Student: The target is the head-to-tail stopper, with this sequence: MFEVIDSTGTARATITVKVKDAPALTATHQTRQFQPVHLVFTFEYRPEMFDGKTVHRWTPVAITARGPRILKPSPNGAPRYGVEELTHNPSSMTSHPEWLRQLAAELVPSGAVRMGWL

The starting minibinder is: SREAEVRRLPAQLSRLGVGVNLEFTDKNGDTFILRVPPDPDADNPEVRIRPRDPDIDPNDPDFDYNRFLRYNRRFLRWLLRRIRRFRDRFRRQ

Here is the predicted structure of the unmutated complex.
């Protein structure tokens, strides 16, 4: 039985997921839309004060989505994509659409993973 | 075996289109790296499992490789379960 993390341990995980058929997103600070094909989630395992005590937990710190720009559809309605790769990466976690925040919540290492680490 | 599972799990993640870059520092200040490349060649995925400090010899008997394998195995198993559930929502043909 070997617990992994002491009270001073830290960790950083970046998880990249390829996705298909995700909703279109608007590029950060722009009006152009793109088709997300890669999602990048960053988590940090770090100390947090709780009830006067230091506990360690995984915290989502970034979500980035990337994919090709969506162009005006062809006349028959077929989707068209540009060569530009656009990015959605607002600095605030609350600025992400709900579906993206839900995915981050599903991927954030849980207390069960914390126990395996601690 | 833990080592065999740690070697096998990354291929399953790569086949699902998942990459991982995990760095952690334990209580002794030792930093470890697990890297599973995103979208690797399915026939030959590369996984890096090593101390971050290049001066540490992972074959040194004082290096607790079994602890390292336990960390990575637990994380990879957990991630694989979450990704399979995650992918079911975007698998439409």
């Amino acid at each position: 039985m070997f617990e992994v993390i002491d009270s001073t341990g830290t960790a950083r995980a970046t998880i990249t997921v390829k996705v298909k058929d995700a909703p279109a997103l608007t590029a950060t600070h722009q009006t152009r839309q793109f088709q997300p094909v890669h999602l990048v989630f960053t988590f940090e395992y770090r100390p947090e004060m709780f009830d006067g005590k230091t506990v360690h937990r995984w915290t989502p710190v970034a979500i980035t989505a990337r994919g090709p720009r969506i162009l005006k559809p062809s006349p028959n309605g077929a989707p068209r994509y540009g060569v530009e790769e656009l990015t959605h990466n607002p600095s605030s976690m609350t600025s992400h659409p709900e579906w993206l925040r839900q995915l981050a919540a599903e991927l954030v290492p849980s207390g069960a993973v914390r126990m395996g680490w601690l | 075996s833990r080592e065999a599972e740690v070697r096998r799990l990354p291929a399953q993640l790569s086949r699902l289109g998942v990459g991982v870059n995990l760095e952690f520092t334990d209580k002794n200040g030792d930093t470890f790296i697990l890297r599973v490349p995103p979208d690797p060649d399915a026939d030959n995925p590369e996984v890096r499992i090593r101390p971050r400090d290049p001066d540490i010899d992972p074959n040194d008997p004082d290096f607790d490789y079994n602890r390292f394998l336990r960390y990575n195995r637990r994380f990879l198993r957990w991630l694989l379960r979450r990704i399979r559930r995650f992918r079911d929502r975007f698998r439409r043909q």

Tutor: All structures and binding effects here are computed estimates that only experiments could confirm.

Student: What happens on changing the binder's threonine 25 to isoleucine and aspartate 39 to serine?

Tutor: Predicted affinity decreases, so the start remains the running best. Position 25, on the binder's first strand, keeps its backbone hydrogen bond with target Thr10, and loop position 39 makes no lasting contact either way. Binder Pro38 loses target Thr16, but neither edit can be blamed alone.

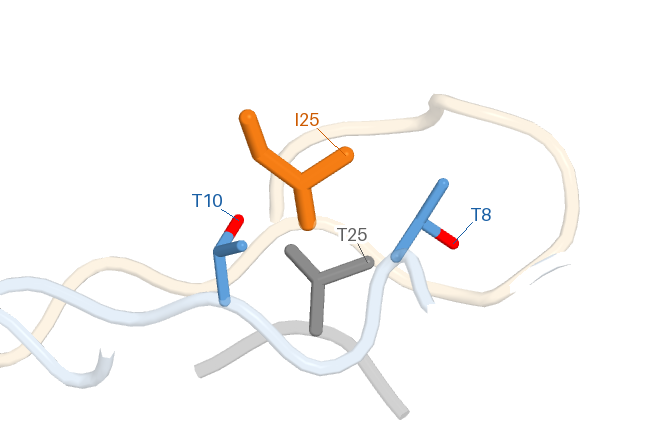
Threonine 25 to isoleucine, with the old side chain gray, the new one orange, and target Thr8 and Thr10 blue. Here and below, any dashes link polar atoms that lie close in one sampled model; the text follows the consensus of the predictions, so the two can differ.

Student: What about phenylalanine 24 to isoleucine with arginine 82 to methionine?

Tutor: The pair is expected to hurt. Binder Phe24 lies against target Ala11 and Trp117, while Arg82, on the binder's second helix, hydrogen-bonds to the backbone of target Glu106. Methionine cannot donate that bond, but the variant has no reliable pose to show what matters.

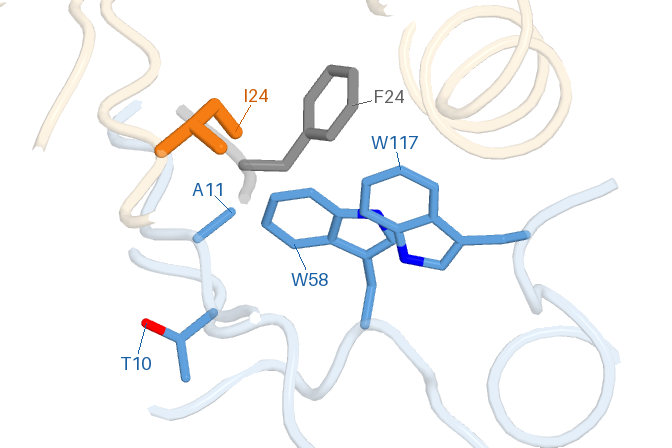
Phenylalanine 24 to isoleucine, with target Thr10, Ala11, Trp58 and Trp117.

Student: And glutamate 23 to glycine?

Tutor: Predicted affinity decreases sharply, and the binder's placement becomes uncertain. Binder Glu23 pairs backbone to backbone with target Arg12. Glycine could form that bond too, but its flexibility probably destabilizes the strand.

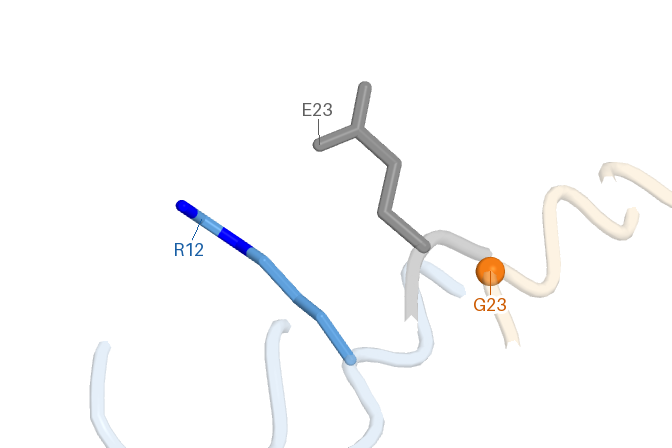
Glutamate 23 to glycine, with target Arg12.

Student: How does glutamine 93 to histidine fare?

Tutor: Predicted affinity is essentially unchanged, and the edit is not kept. The binder's terminal glutamine only grazes target Lys20, and histidine finds no regular partner, so little seems at stake.

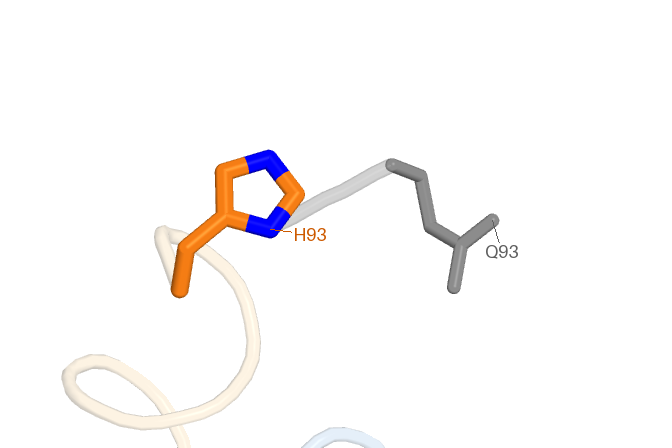
Glutamine 93 to histidine, with the old binder overlaid on the new pose.

Student: What about arginine 91 to asparagine?

Tutor: This variant is predicted to bind more tightly and becomes the running best. Neither residue holds a steady target contact from this spot in the binder's tail, so the contacts don't explain the gain.

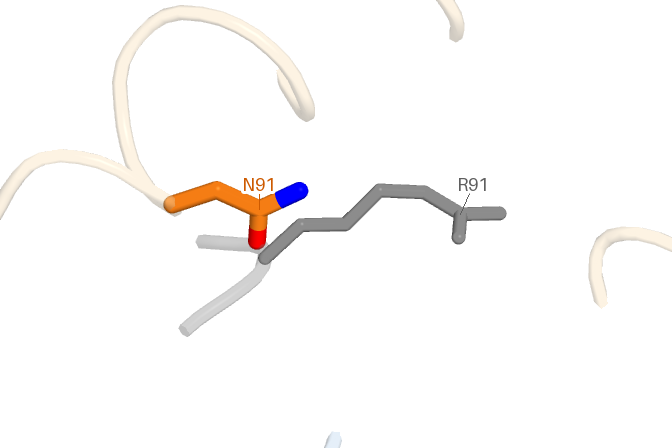
Arginine 91 to asparagine, with the old binder overlaid on the new pose.

Student: And glycine 19 to tyrosine?

Tutor: It is expected to hurt. The strand's backbone bond with target Thr16 survives, but the pose shifts: binder Leu22 meets target Trp58, and binder Phe75 and Trp78 meet target Phe43. Accommodating the bulky ring may force a poorer overall fit.

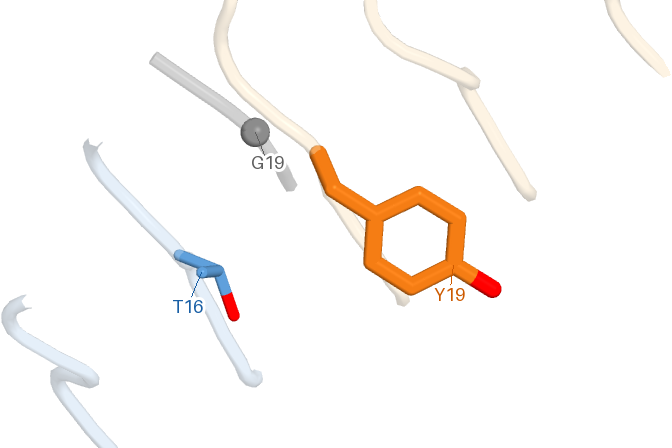
Glycine 19 to tyrosine, with target Thr16.

Student: What does aspartate 39 to glutamine do?

Tutor: The variant is predicted to bind far more weakly, although neither residue consistently touches the target. Both variants that replace this aspartate lose ground, so it may help shape the binder's loop, but the contacts cannot establish that.

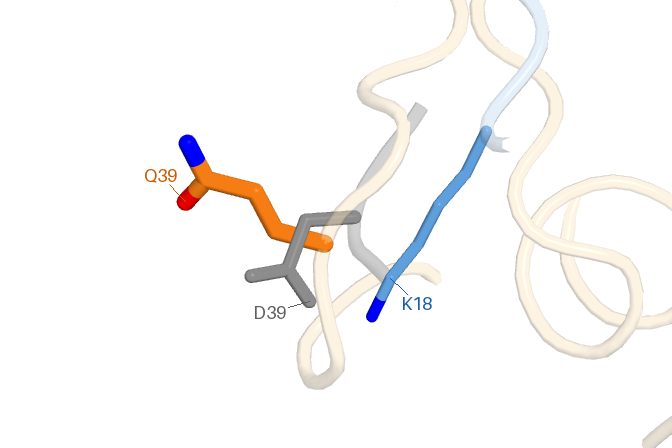
Aspartate 39 to glutamine, with target Lys18.

Student: How about phenylalanine 75 to serine, on the second helix?

Tutor: Predicted affinity decreases greatly. Binder Phe75 has no stable target contact in the running best, though it rests on target Pro109 and Trp117 in the start. In a shifted pose, serine hydrogen-bonds to the backbone of target Met1 and touches both it and Phe2. Binder Tyr71 gains target Arg114, while binder Trp78 loses target Pro109. The ring may help seat the helix.

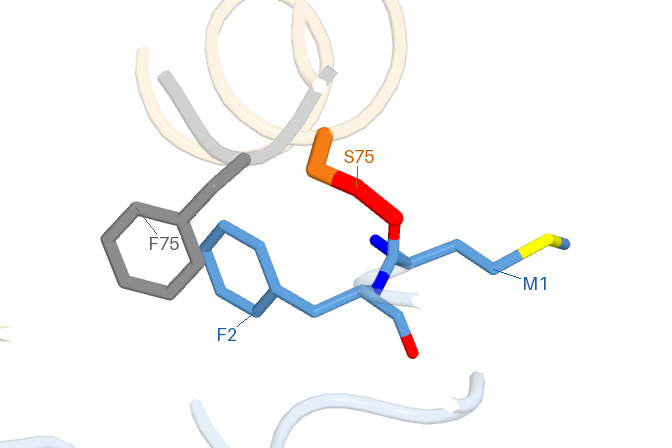
Phenylalanine 75 to serine, with target Met1 and Phe2.

Student: And phenylalanine 75 to aspartate?

Tutor: That is also expected to hurt badly. No dependable pose emerges, but a short, charged side chain is plausibly a poor substitute for a large nonpolar ring.

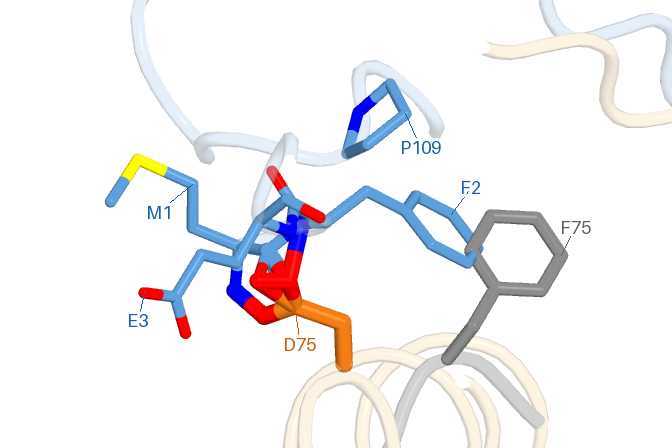
Phenylalanine 75 to aspartate, with target Met1, Phe2, Glu3 and Pro109.

Student: What comes of threonine 25 to serine?

Tutor: The variant is predicted to bind more weakly. The backbone bond with target Thr10 gives way to glancing contact with target Ile5 and Asp6. Binder Glu23 also loses its bond with target Arg12, though binder Phe90 gains target Pro23. Threonine favors strands more than serine does, so this end may fray.

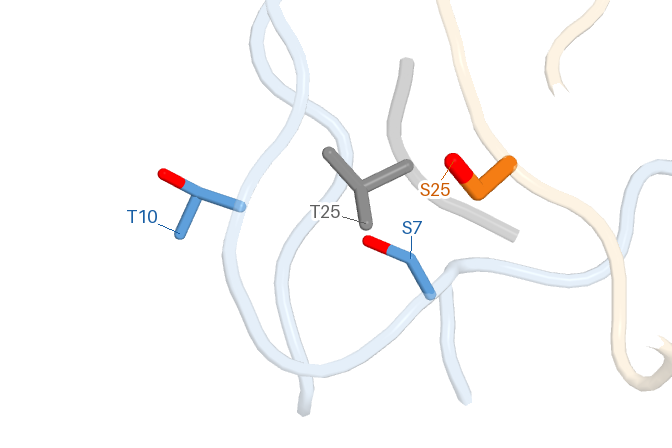
Threonine 25 to serine, with target Ser7 and Thr10.

Student: What about phenylalanine 75 to threonine?

Tutor: Predicted affinity decreases steeply, with no trustworthy pose. Serine, aspartate and threonine are all smaller and more polar than phenylalanine, suggesting that this position needs hydrophobic bulk, perhaps partly for the binder's own fold.

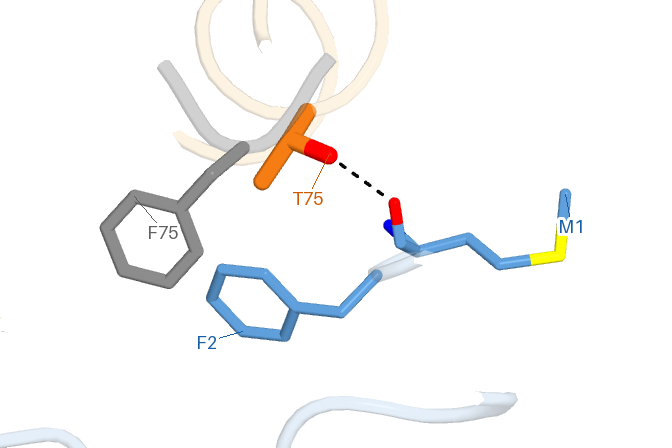
Phenylalanine 75 to threonine, with target Met1 and Phe2.

Student: And phenylalanine 86 to leucine, further along that helix?

Tutor: It is expected to help, and joins Asn91 in the running best. Phenylalanine contacts target Leu103, whereas leucine also reaches Glu106 and Leu107 on the same target helix. Its branched shape seems to fit that surface better than a flat ring.

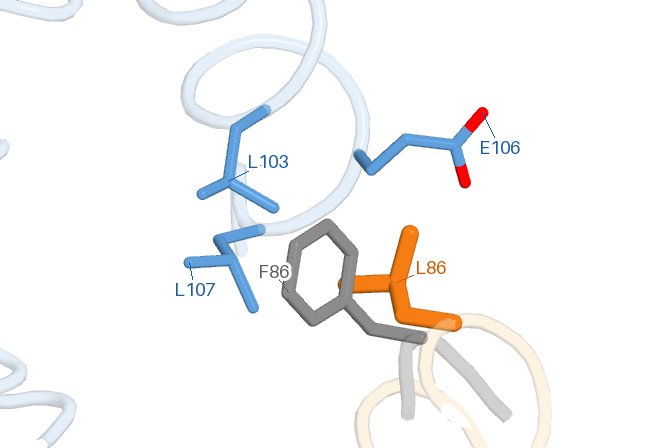
Phenylalanine 86 to leucine, with target Leu103, Glu106 and Leu107.

Student: How does arginine 92 to leucine fare?

Tutor: Predicted affinity stays about level, so the running best stands. Arginine has no lasting contact, and leucine only brushes target Val17 through Lys20 and Leu103. Binder Phe90 gains target Gln102 and Glu106, and binder Asn91 forms a backbone bond with target Lys20, but binder Gly17 loses its bond with target Lys18. These changes may cancel.

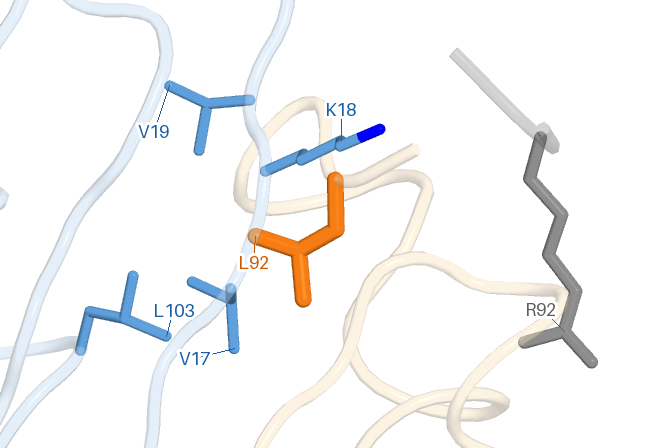
Arginine 92 to leucine, with the old binder overlaid on the new pose beside target Val17, Lys18, Val19 and Leu103.

Student: What about tryptophan 78 to phenylalanine?

Tutor: Predicted affinity decreases. From the binder's second helix, tryptophan spans target Leu107, Val108 and Pro109, while the smaller ring misses Leu107. Binder Val20, Phe75 and Ile83 pick up target Ile15, Trp58 and Leu107 respectively, apparently without making up for the broader ring.

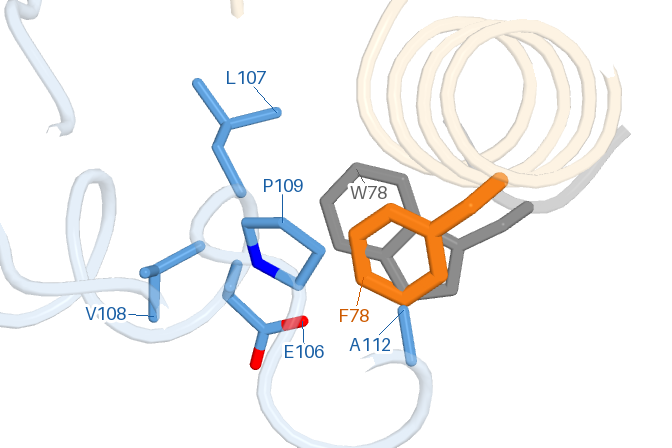
Tryptophan 78 to phenylalanine, with target Glu106 through Pro109 and Ala112.

Student: And glutamate 23 to isoleucine with leucine 86 to phenylalanine?

Tutor: Together they are expected to hurt greatly. Binder Ile23 keeps the backbone bond with target Arg12, but binder Phe86 retains only target Leu103, and binder Pro38 loses target Thr16. Undoing the helpful leucine probably contributes; the isoleucine's own effect is uncertain.

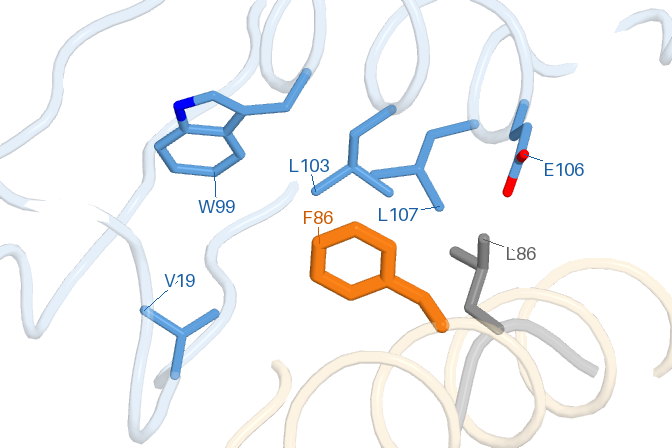
Leucine 86 to phenylalanine, with target Val19, Trp99, Leu103, Glu106 and Leu107.

Student: How about valine 18 to alanine with arginine 74 to alanine?

Tutor: Little change in affinity is predicted, and neither edit is kept. Binder loop position 18 still skims target Ile15 and Thr16, now also Val17. On the helix, binder Ala74 grazes target Val113, Trp117 and Leu118, where arginine has no regular partner. The pose shifts: binder Phe75 trades target Pro109 for Phe43 and Trp58, binder Tyr71 gains target Ser7, and binder Gly17 and Pro38 lose target Lys18 and Thr16. Gains and losses appear to balance.

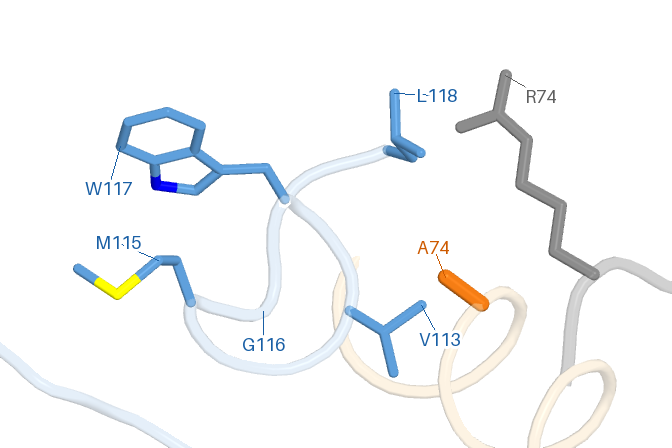
Arginine 74 to alanine, with target Val113 and Met115 through Leu118.

Student: What about phenylalanine 24 to leucine with arginine 92 to leucine?

Tutor: Predicted affinity increases, and both edits enter the running best. Binder Phe24 contacts target Ala11, while leucine, in a shifted pose, also reaches target Val113 and Leu118. Binder Leu92 again makes only light contact, with the same changes at binder Gly17, Phe90 and Asn91. Since Leu92 alone makes little difference, Leu24 probably supplies the gain, though it may need its partner.

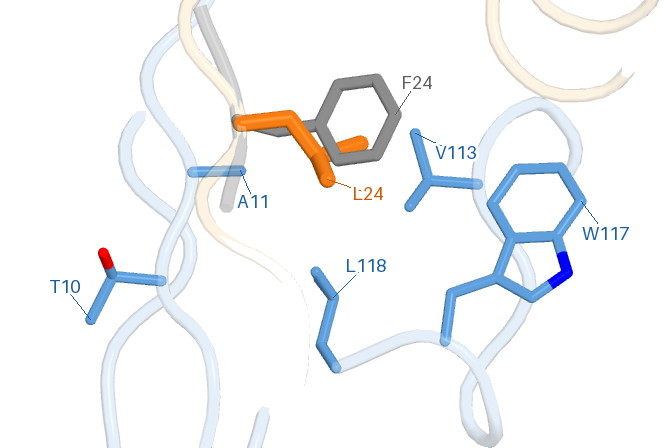
Phenylalanine 24 to leucine, with target Thr10, Ala11, Val113, Trp117 and Leu118.

Student: Which design is best overall?

Tutor: That variant, carrying Leu24, Leu86, Asn91 and Leu92, which is predicted to bind far more tightly than the start: SREAEVRRLPAQLSRLGVGVNLELTDKNGDTFILRVPPDPDADNPEVRIRPRDPDIDPNDPDFDYNRFLRYNRRFLRWLLRRIRRLRDRFNLQ

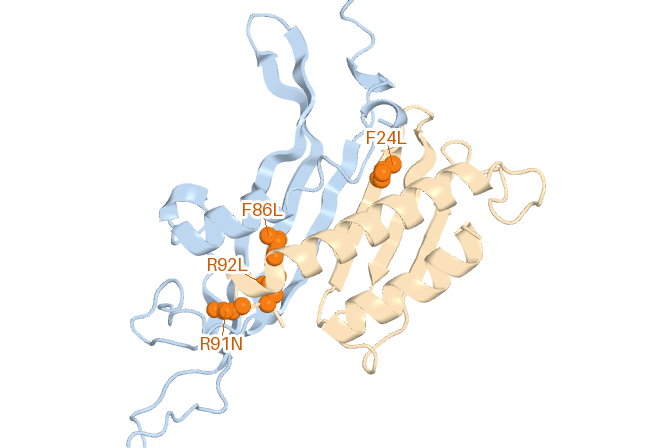
The final complex, with the target pale blue, the binder pale orange, and side chains that differ from the start as orange spheres.

Student: So what does this target want from a binder?

Tutor: The predictions favor a strand paired with the target's own, alongside a helix bearing large nonpolar side chains. In the confidently modelled final interface, binder Gly19, Asn21, Glu23 and Thr25 form backbone bonds with target Thr16, Thr14, Arg12 and Thr10. Leucine suits binder position 24, reaching target Ala11, Val113 and Leu118.

On the binder's helix, they favor phenylalanine at 75 against target Ala13, Pro109 and Ala112, tryptophan at 78 across target Leu107 through Pro109, and leucine at 86 against target Glu106 and Leu107. Binder Phe90 covers target Gln102 and Leu103, while positively charged binder Arg82 and Arg89 form salt bridges with target Glu106. In the binder's loops, aspartate is preferred at 39 and asparagine at 91.

The predictions disfavor tyrosine at binder position 19, glycine at 23, serine at 25, small polar residues at 75 and a smaller ring at 78.